# Side chains at the interface of a minibinder and a DUF5069 protein

Our target was a bacterial DUF5069 domain-containing protein: MSTPIASFDLTQRPPRSPRSRLGGYAILPRMLDKGRAVLAGKNGEYHYDCGLDQHIIKFIGFDPAALSKELAAGKGDGEILEWLNANAKTPRTPWEIEAWSTYQDKRGPDSDAETLGFFAEKVGQFTKTREDIKTWFDFLDLDDHVSFGGKA

We began with this 92-residue minibinder: SRLEFMIKRFEYAAYKEEQKDDADDELIVLLARVFLFLLYLNAVEKGKASSVISSFKPGELEYFKEKLKKYKKYFDEEGLSSDYDFLMKELN

Structure prediction before any mutation:
């Protein structure tokens, strides 16, 4: 008999920030919140295995469907981290994890004019005055905040 | 400044490699580490950090240099040879 899936209700609050880390990995706590919420039918507009998740999937080298099965078994964050460490395509050192996570935390739209324009348009939908929204993680945190009643 | 231009170059280089269907995961990690190193170096030059060495744990510096040497061909082929020389000088 499976244990009921504990999950945040993502119709009432956002998943953890992409800046949150598990085992040093950025994005990972957020991905797990979404995966649990999908399994519990509480994901709202959040999608497991979205474009953001693909960054961590490629970096660790795991099958998101296999991870979903581990979540369905009721595993907590620590147990999931152990599973990922055991099943990673490429074993990662703490040094590699820190470099990758900091890169993800600091990356913004690239120097391509279309990407810069798209980013500016999306930020402009939330705020006309904030000039500190510069990275994709800044944008995601703002989007989460506004989506659940916060003011920009 | 030169460091600010380098930071943007390596951010873009890492992004480009990530977009490939057959991306080299080891190269992505290396490019991300170069980006991080340049961010720390830029912070030291601006007096916002005390030392680049504080960003490395024991053995990490030699590991970083080994990875740079492994990918020297990439730097040459991508027109980044002077960046490679700069990095190797700063790490010694």
């Amino acid at each position: 008999m499976s244990t009921p899936i504990a999950s945040f209700d993502l119709t009432q609050r956002p998943p953890r920030s992409p800046r949150s880390r598990l085992g040093g990995y950025a994005i990972l706590p957020r991905m797990l919140d979404k995966g649990r919420a999908v399994l519990a039918g509480k994901n709202g507009e959040y999608h497991y295995d979205c474009g953001l998740d693909q960054h961590i999937i490629k970096f660790i080298g795991f099958d998101p469907a296999a991870l979903s099965k581990e979540l369905a078994a009721g595993k907590g964050d620590g147990e999931i981290l152990e599973w990922l460490n055991a099943n990673a395509k490429t074993p990662r050192t703490p040094w590699e994890i820190e470099a990758w996570s900091t890169y993800q935390d600091k990356r913004g739209p690239d120097s391509d004019a279309e990407t810069l324009g798209f980013f500016a348009e999306k930020v402009g939908q939330f705020t006309k005055t904030r000039e500190d929204i510069k990275t994709w993680f800044d944008f995601l945190d703002l989007d989460d905040h506004v989506s659940f009643g916060g003011k920009a | 400044s030169r460091l600010e231009f380098m930071i943007k170059r390596f951010e873009y280089a890492a992004y480009k490699e990530e977009q490939k269907d057959d991306a080299d995961d080891e190269l992505i990690v290396l490019l991300a580490r170069v980006f991080l190193f340049l961010l720390y170096l830029n912070a030291v030059e601006k007096g916002k950090a005390s030392s680049v060495i504080s960003s490395f744990k024991p053995g990490e510096l030699e590991y970083f240099k080994e990875k740079l040497k492994k990918y020297k061909k990439y730097f040459d082929e991508e027109g980044l040879s002077s960046d490679y020389d700069f990095l190797m000088k700063e790490l010694n």

Let's look at the site, which centred on a target helix carrying Trp95, Glu96, Ala99 and Tyr103. The binder's first helix lay against Tyr103 and the loop from Arg107 to Asp110, its second ran along the target helix, and its fourth met Trp95 and Glu96.

Every structure and outcome here is a computed prediction, unverified by experiment. Each variant was compared with its parent, the best design up to that point, and all mutations were in the binder.

## 1. E18R and E60R

This pair ranked lower than the parent. Binder Glu18 had hydrogen-bonded to target His55, Tyr103 and Gln104, while binder Glu60 rested against target Trp95. Both mutations reversed a charge, and the variant could not be placed reliably.

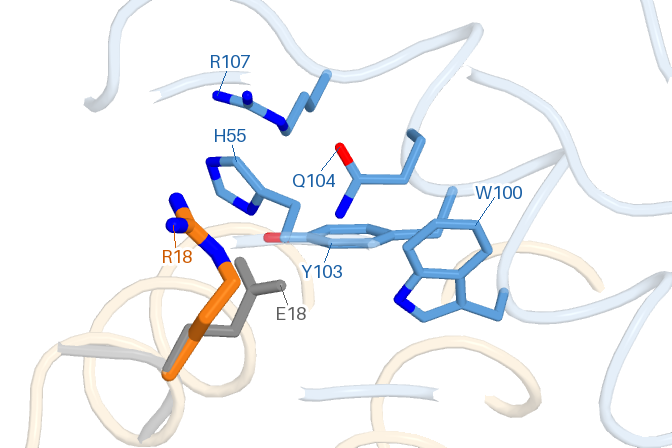
E18R overlaid on the parent's pose near target His55, Tyr103 and Gln104, with the old side chain gray, the new one orange and target residues blue. Dashes in these pictures mark polar contacts in a single prediction; the description keeps to bonds found in a majority of the models.

## 2. V29D and R33L

Together, these mutations were predicted to be damaging. Binder Val29 had packed against target Phe59 and Glu96, and binder Arg33 against target Trp95. An aspartate beside Glu96 might be repelled, but no dependable pose emerged, and either mutation could have been responsible.

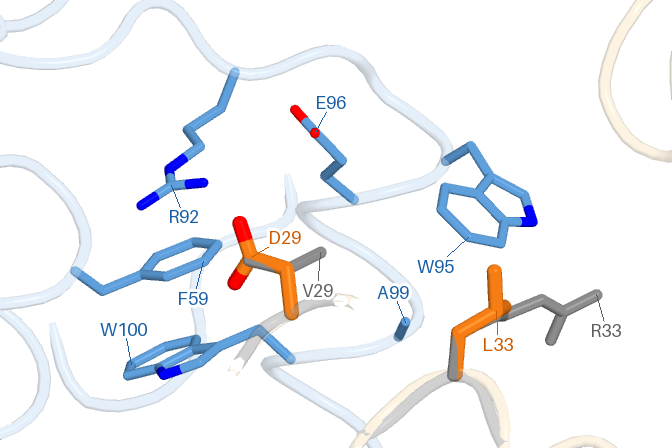
V29D and R33L on the parent's pose, with target Phe59, Trp95 and Glu96.

## 3. A14W

A14W was predicted to be tolerated, ranking about level, so the parent stayed. The alanine had sat against target Tyr103, whereas the bulky tryptophan only grazed target Arg92 in a shifted pose. The binder lost contacts with target Gly108 and Asp110, while its Leu36 gained others with target Phe59 and Glu96, perhaps an even trade.

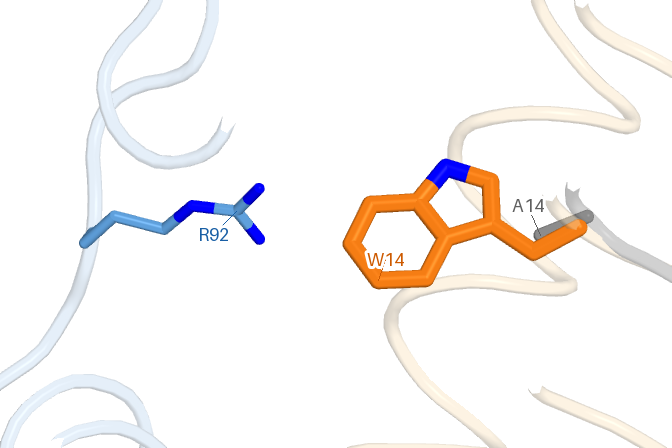
A14W near target Arg92, with the parent laid onto the new pose.

## 4. V29H

With V29H, the modelled interaction got weaker, and the binder's placement became uncertain. Histidine is larger and more polar than valine, so it probably suited the space against target Phe59 and Glu96 less well.

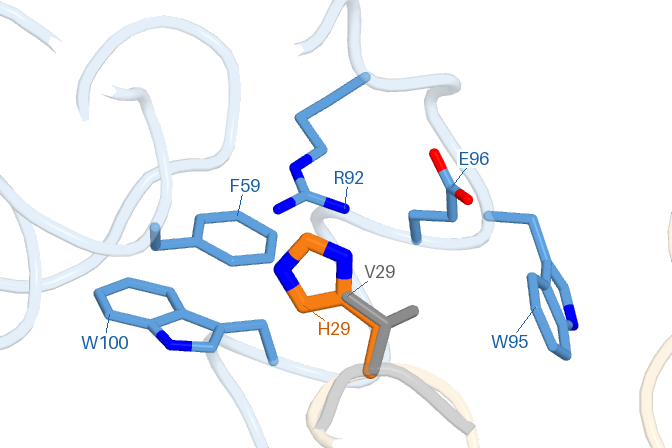
V29H on the parent's pose, beside target Phe59, Arg92 and Glu96.

## 5. L36I, E60M and Y63F

These three ranked lower, with no trustworthy pose. Binder Leu36 had lain against target Ala99 and Thr102, and binder Glu60 and Tyr63 against target Trp95. Phenylalanine lacks the hydroxyl that let Tyr63 hydrogen-bond to target Glu96, although we cannot single out that loss.

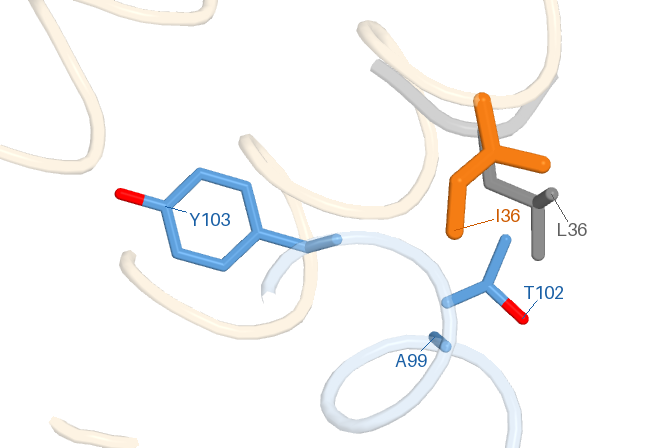
L36I with target Ala99, Thr102 and Tyr103.

## 6. F35I, E60V and Y63H

This combination weakened the modelled interaction. Binder Phe35 had packed against target Tyr103 and Lys106, and isoleucine offers no comparable flat ring. The other two mutations altered neighbours of target Trp95, and without a clear pose the cause remained open.

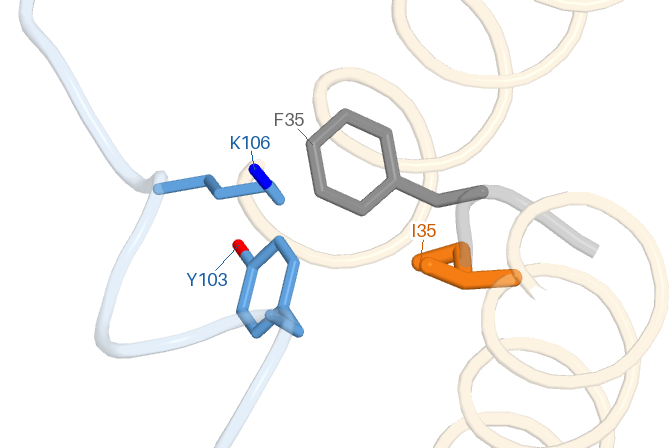
F35I beside target Tyr103 and Lys106.

## 7. F64Y

F64Y, which added only a hydroxyl, was predicted to be damaging. Binder Phe64 had made no consistent contact with the target, and the variant found no reliable position, so the contacts did not explain this result.

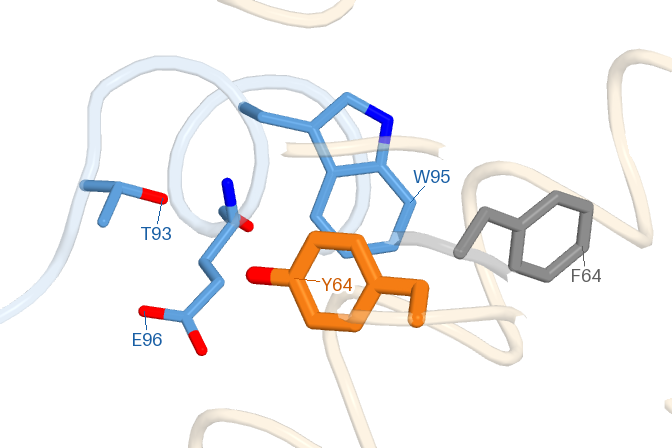
F64Y on the parent's pose, near target Thr93, Trp95 and Glu96.

## 8. E60R

On its own, E60R ranked lower and left the pose unresolved. Arginine can stack on tryptophan, yet here glutamate was the preferred neighbour for target Trp95. Its shorter reach or negative charge may have mattered.

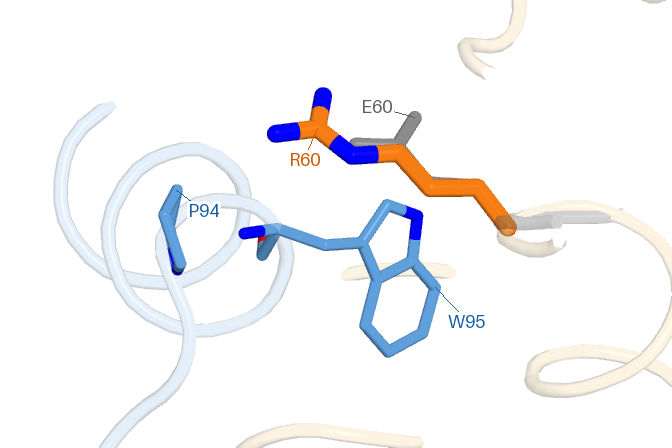
E60R on the parent's pose, with target Pro94 and Trp95.

## 9. E11P and R33S

The modelled interaction got weaker with this pair, and no convincing pose remained. Binder Glu11 had touched target Arg107 and hydrogen-bonded to the Gly108 backbone, while binder Arg33 met target Trp95. Proline may have disrupted the binder's first helix, though it was not tested alone.

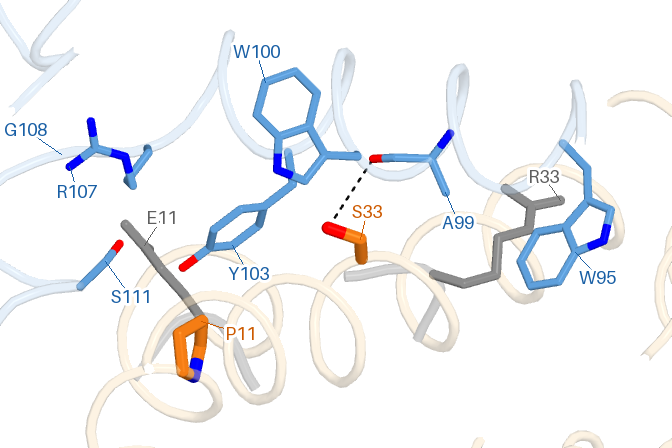
R33S and E11P with target Trp95, Arg107 and Gly108.

## 10. E60Y

E60Y was predicted to be damaging. Offering target Trp95 an aromatic neighbour in place of glutamate produced no dependable pose. Tyrosine and arginine both add bulk and remove a carboxylate, and either feature could account for their results.

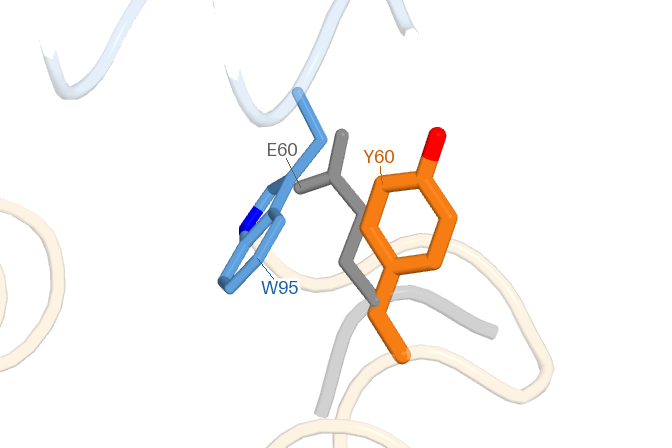
E60Y next to target Trp95.

## 11. E18S

The E18S variant ranked lower, and its position was uncertain. Serine can form hydrogen bonds, but it was probably too short to span target His55, Tyr103 and Gln104 as the glutamate had.

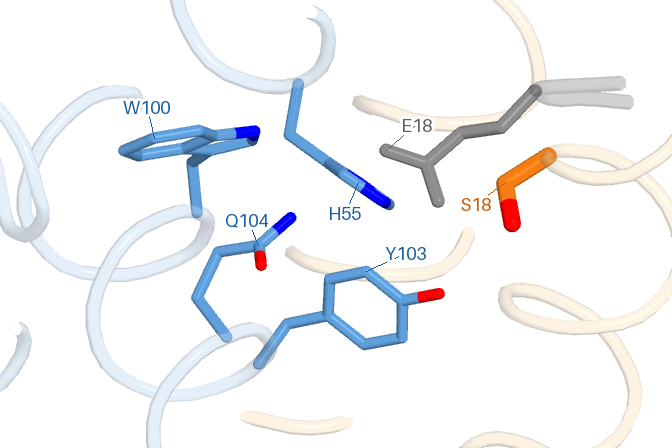
E18S with target His55, Tyr103 and Gln104.

## 12. D25E

D25E ranked higher and became the parent. The aspartate had brushed target Lys58, Lys89, Thr90 and Arg92, and the glutamate brushed just Lys58 and Arg92. A longer acid might approach those positive charges more easily, but such faint contacts did not explain the gain.

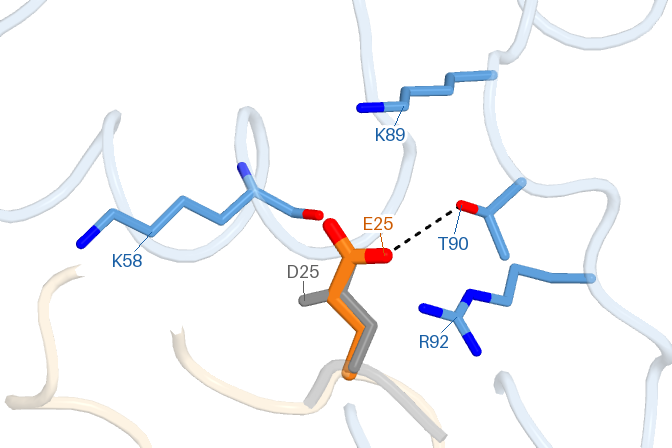
D25E among target Lys58, Lys89, Thr90 and Arg92.

## 13. A14V, E25D and E60L

This trio was predicted to be damaging, and it gave no secure pose. It undid the previous gain, enlarged the binder's alanine against target Tyr103 and removed the acid beside target Trp95. Any of these could have contributed.

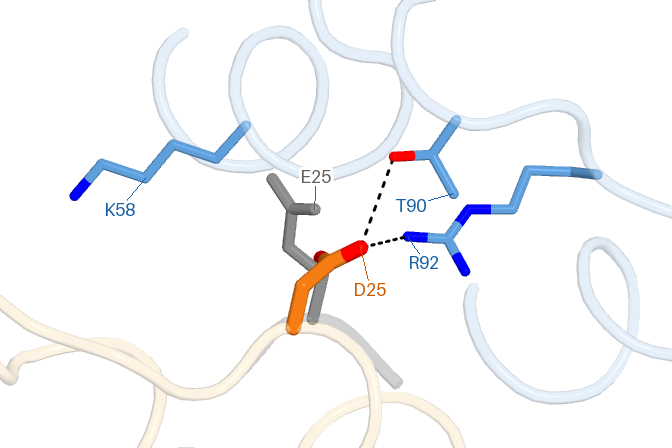
E25D near target Lys58, Thr90 and Arg92.

## 14. E25Q, V29D and E60V

These mutations ranked far lower. The binder lost its negative charges near target Lys58 and Trp95, and acquired one where valine had met target Phe59 and Glu96. Misplaced charge was a plausible cause, though the complex could not be modelled with confidence.

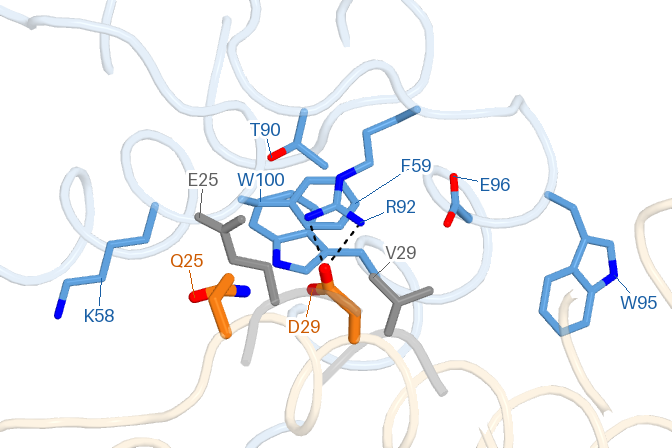
V29D and E25Q with target Lys58, Phe59, Arg92 and Glu96.

## 15. E11K

With E11K, the modelled interaction got much stronger, and this variant became the parent. Glutamate had contacted target Arg107 and Gly108. Lysine instead lay against target Tyr103 and Lys106, hydrogen-bonded to the Lys106 backbone and formed a salt bridge with Asp110. That nearby acid probably made a positive side chain the better match.

Further along the helix, binder Glu18 gave up its hydrogen bond to target Gln104 and gained packing and a salt bridge with target Arg107. Binder Glu26 also paired with target Arg92, so some of the benefit may have arisen away from the mutation.

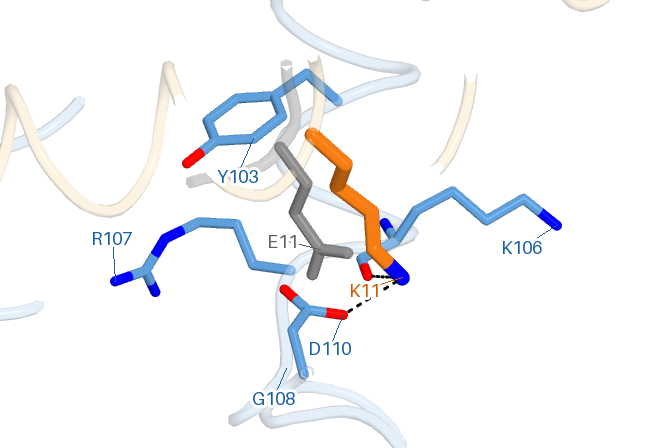
E11K with target Tyr103, Lys106, Arg107, Gly108 and Asp110.

## 16. Y40K and Y63Q

This pair was predicted to be advantageous, and both were carried forward. In the parent, binder Tyr40 had rested on target Trp95, and the lysine now made a salt bridge with target Glu98. Binder Gln63 lost the tyrosine's hydrogen bond to target Glu96 and made no lasting contact. The new charge pair may have outweighed that loss, but neither mutation was tested separately.

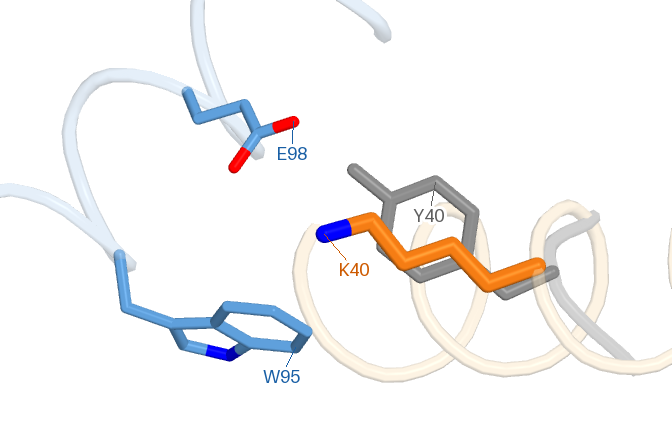
Y40K beside target Trp95 and Glu98.

## 17. Y12S, R33S and A43E

These three ranked higher and were all kept. Binder Tyr12 had packed against target Ser111, whereas the serine hydrogen-bonded to target Asp110. Binder Ser33 only skimmed target Trp95, Glu96 and Ala99, where arginine had packed, and binder position 43 had no steady contact before or after.

Meanwhile, binder Tyr15 settled against target Gly108 and Pro109 and hydrogen-bonded to Trp136. Smaller side chains may have allowed a closer fit, but the credit belonged to the set. Recall that R33S had ranked lower alongside E11P, in an earlier parent.

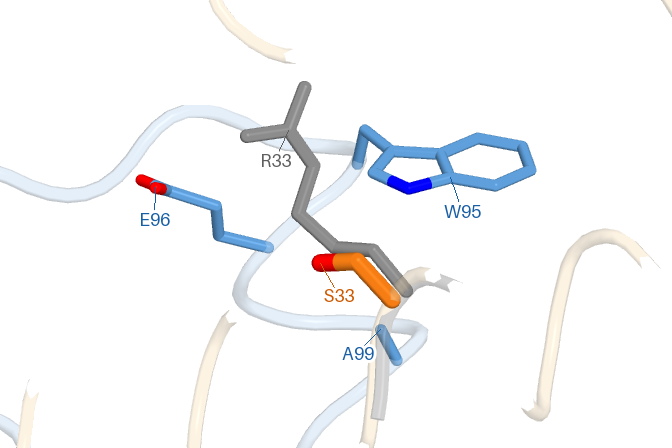
R33S with target Trp95, Glu96 and Ala99.

## 18. S33E and F56M

These mutations were predicted to be tolerated, with about the same rank, and were not kept. Unlike the lightly touching serine, binder Glu33 packed against target Trp95 and Ala99 and hydrogen-bonded to Trp95, but it also approached the like charge of Glu96. Binder Met56 retained phenylalanine's contact with target Trp95. Elsewhere, binder Glu60 gained a hydrogen bond to target Thr93, and binder Lys67 no longer sat close to target Arg92. Repulsion from Glu96 may have offset these gains.

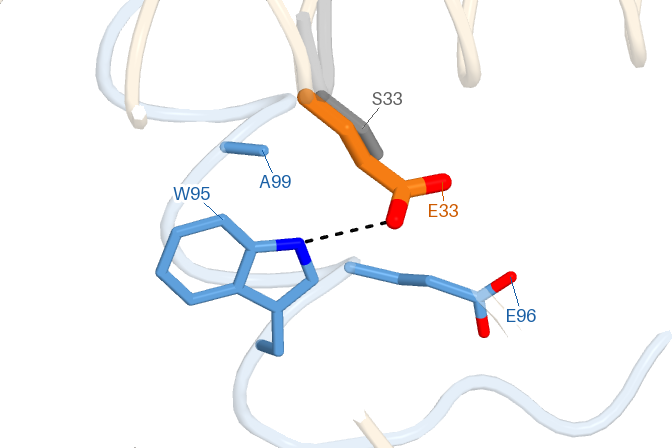
S33E with target Trp95, Glu96 and Ala99.

## What this target wants from a binder

The best design was variant 17, which carried E11K, Y12S, D25E, R33S, Y40K, A43E and Y63Q and ranked far higher than the start.

Its sequence was: SRLEFMIKRFKSAAYKEEQKDDADEELIVLLASVFLFLLKLNEVEKGKASSVISSFKPGELEQFKEKLKKYKKYFDEEGLSSDYDFLMKELN

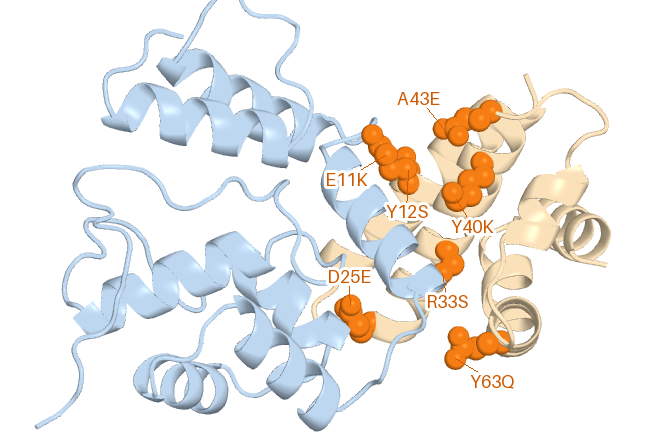
The final complex, with the target pale blue, the binder pale orange and side chains that differ from the start as orange spheres.

On the binder's first helix, the predictions favored lysine at 11, the clearest single gain, facing target Lys106 and Asp110. They preferred glutamate to serine at 18, where it reached target His55, Tyr103 and Arg107. Binder Ser12 and Tyr15 engaged the adjoining target loop, and alanine sufficed at 14.

On the second helix, they favored a nonpolar face of Val29, Ala32, Phe35 and Leu36, covering target Phe59, Ala99, Thr102 and Tyr103. Complementary charges flanked it, with binder Glu25 by target Lys58, binder Glu26 by target Arg92 and binder Lys40 by target Glu98. On the fourth helix, they favored glutamate at 60, which in the final model packed against target Trp95 and hydrogen-bonded to its backbone.

The predictions argued against histidine at binder position 29, arginine or tyrosine at 60, and tyrosine at 64. Proline at 11, arginine at 18 and aspartate at 29 also looked worth avoiding, although each was tried only alongside other mutations.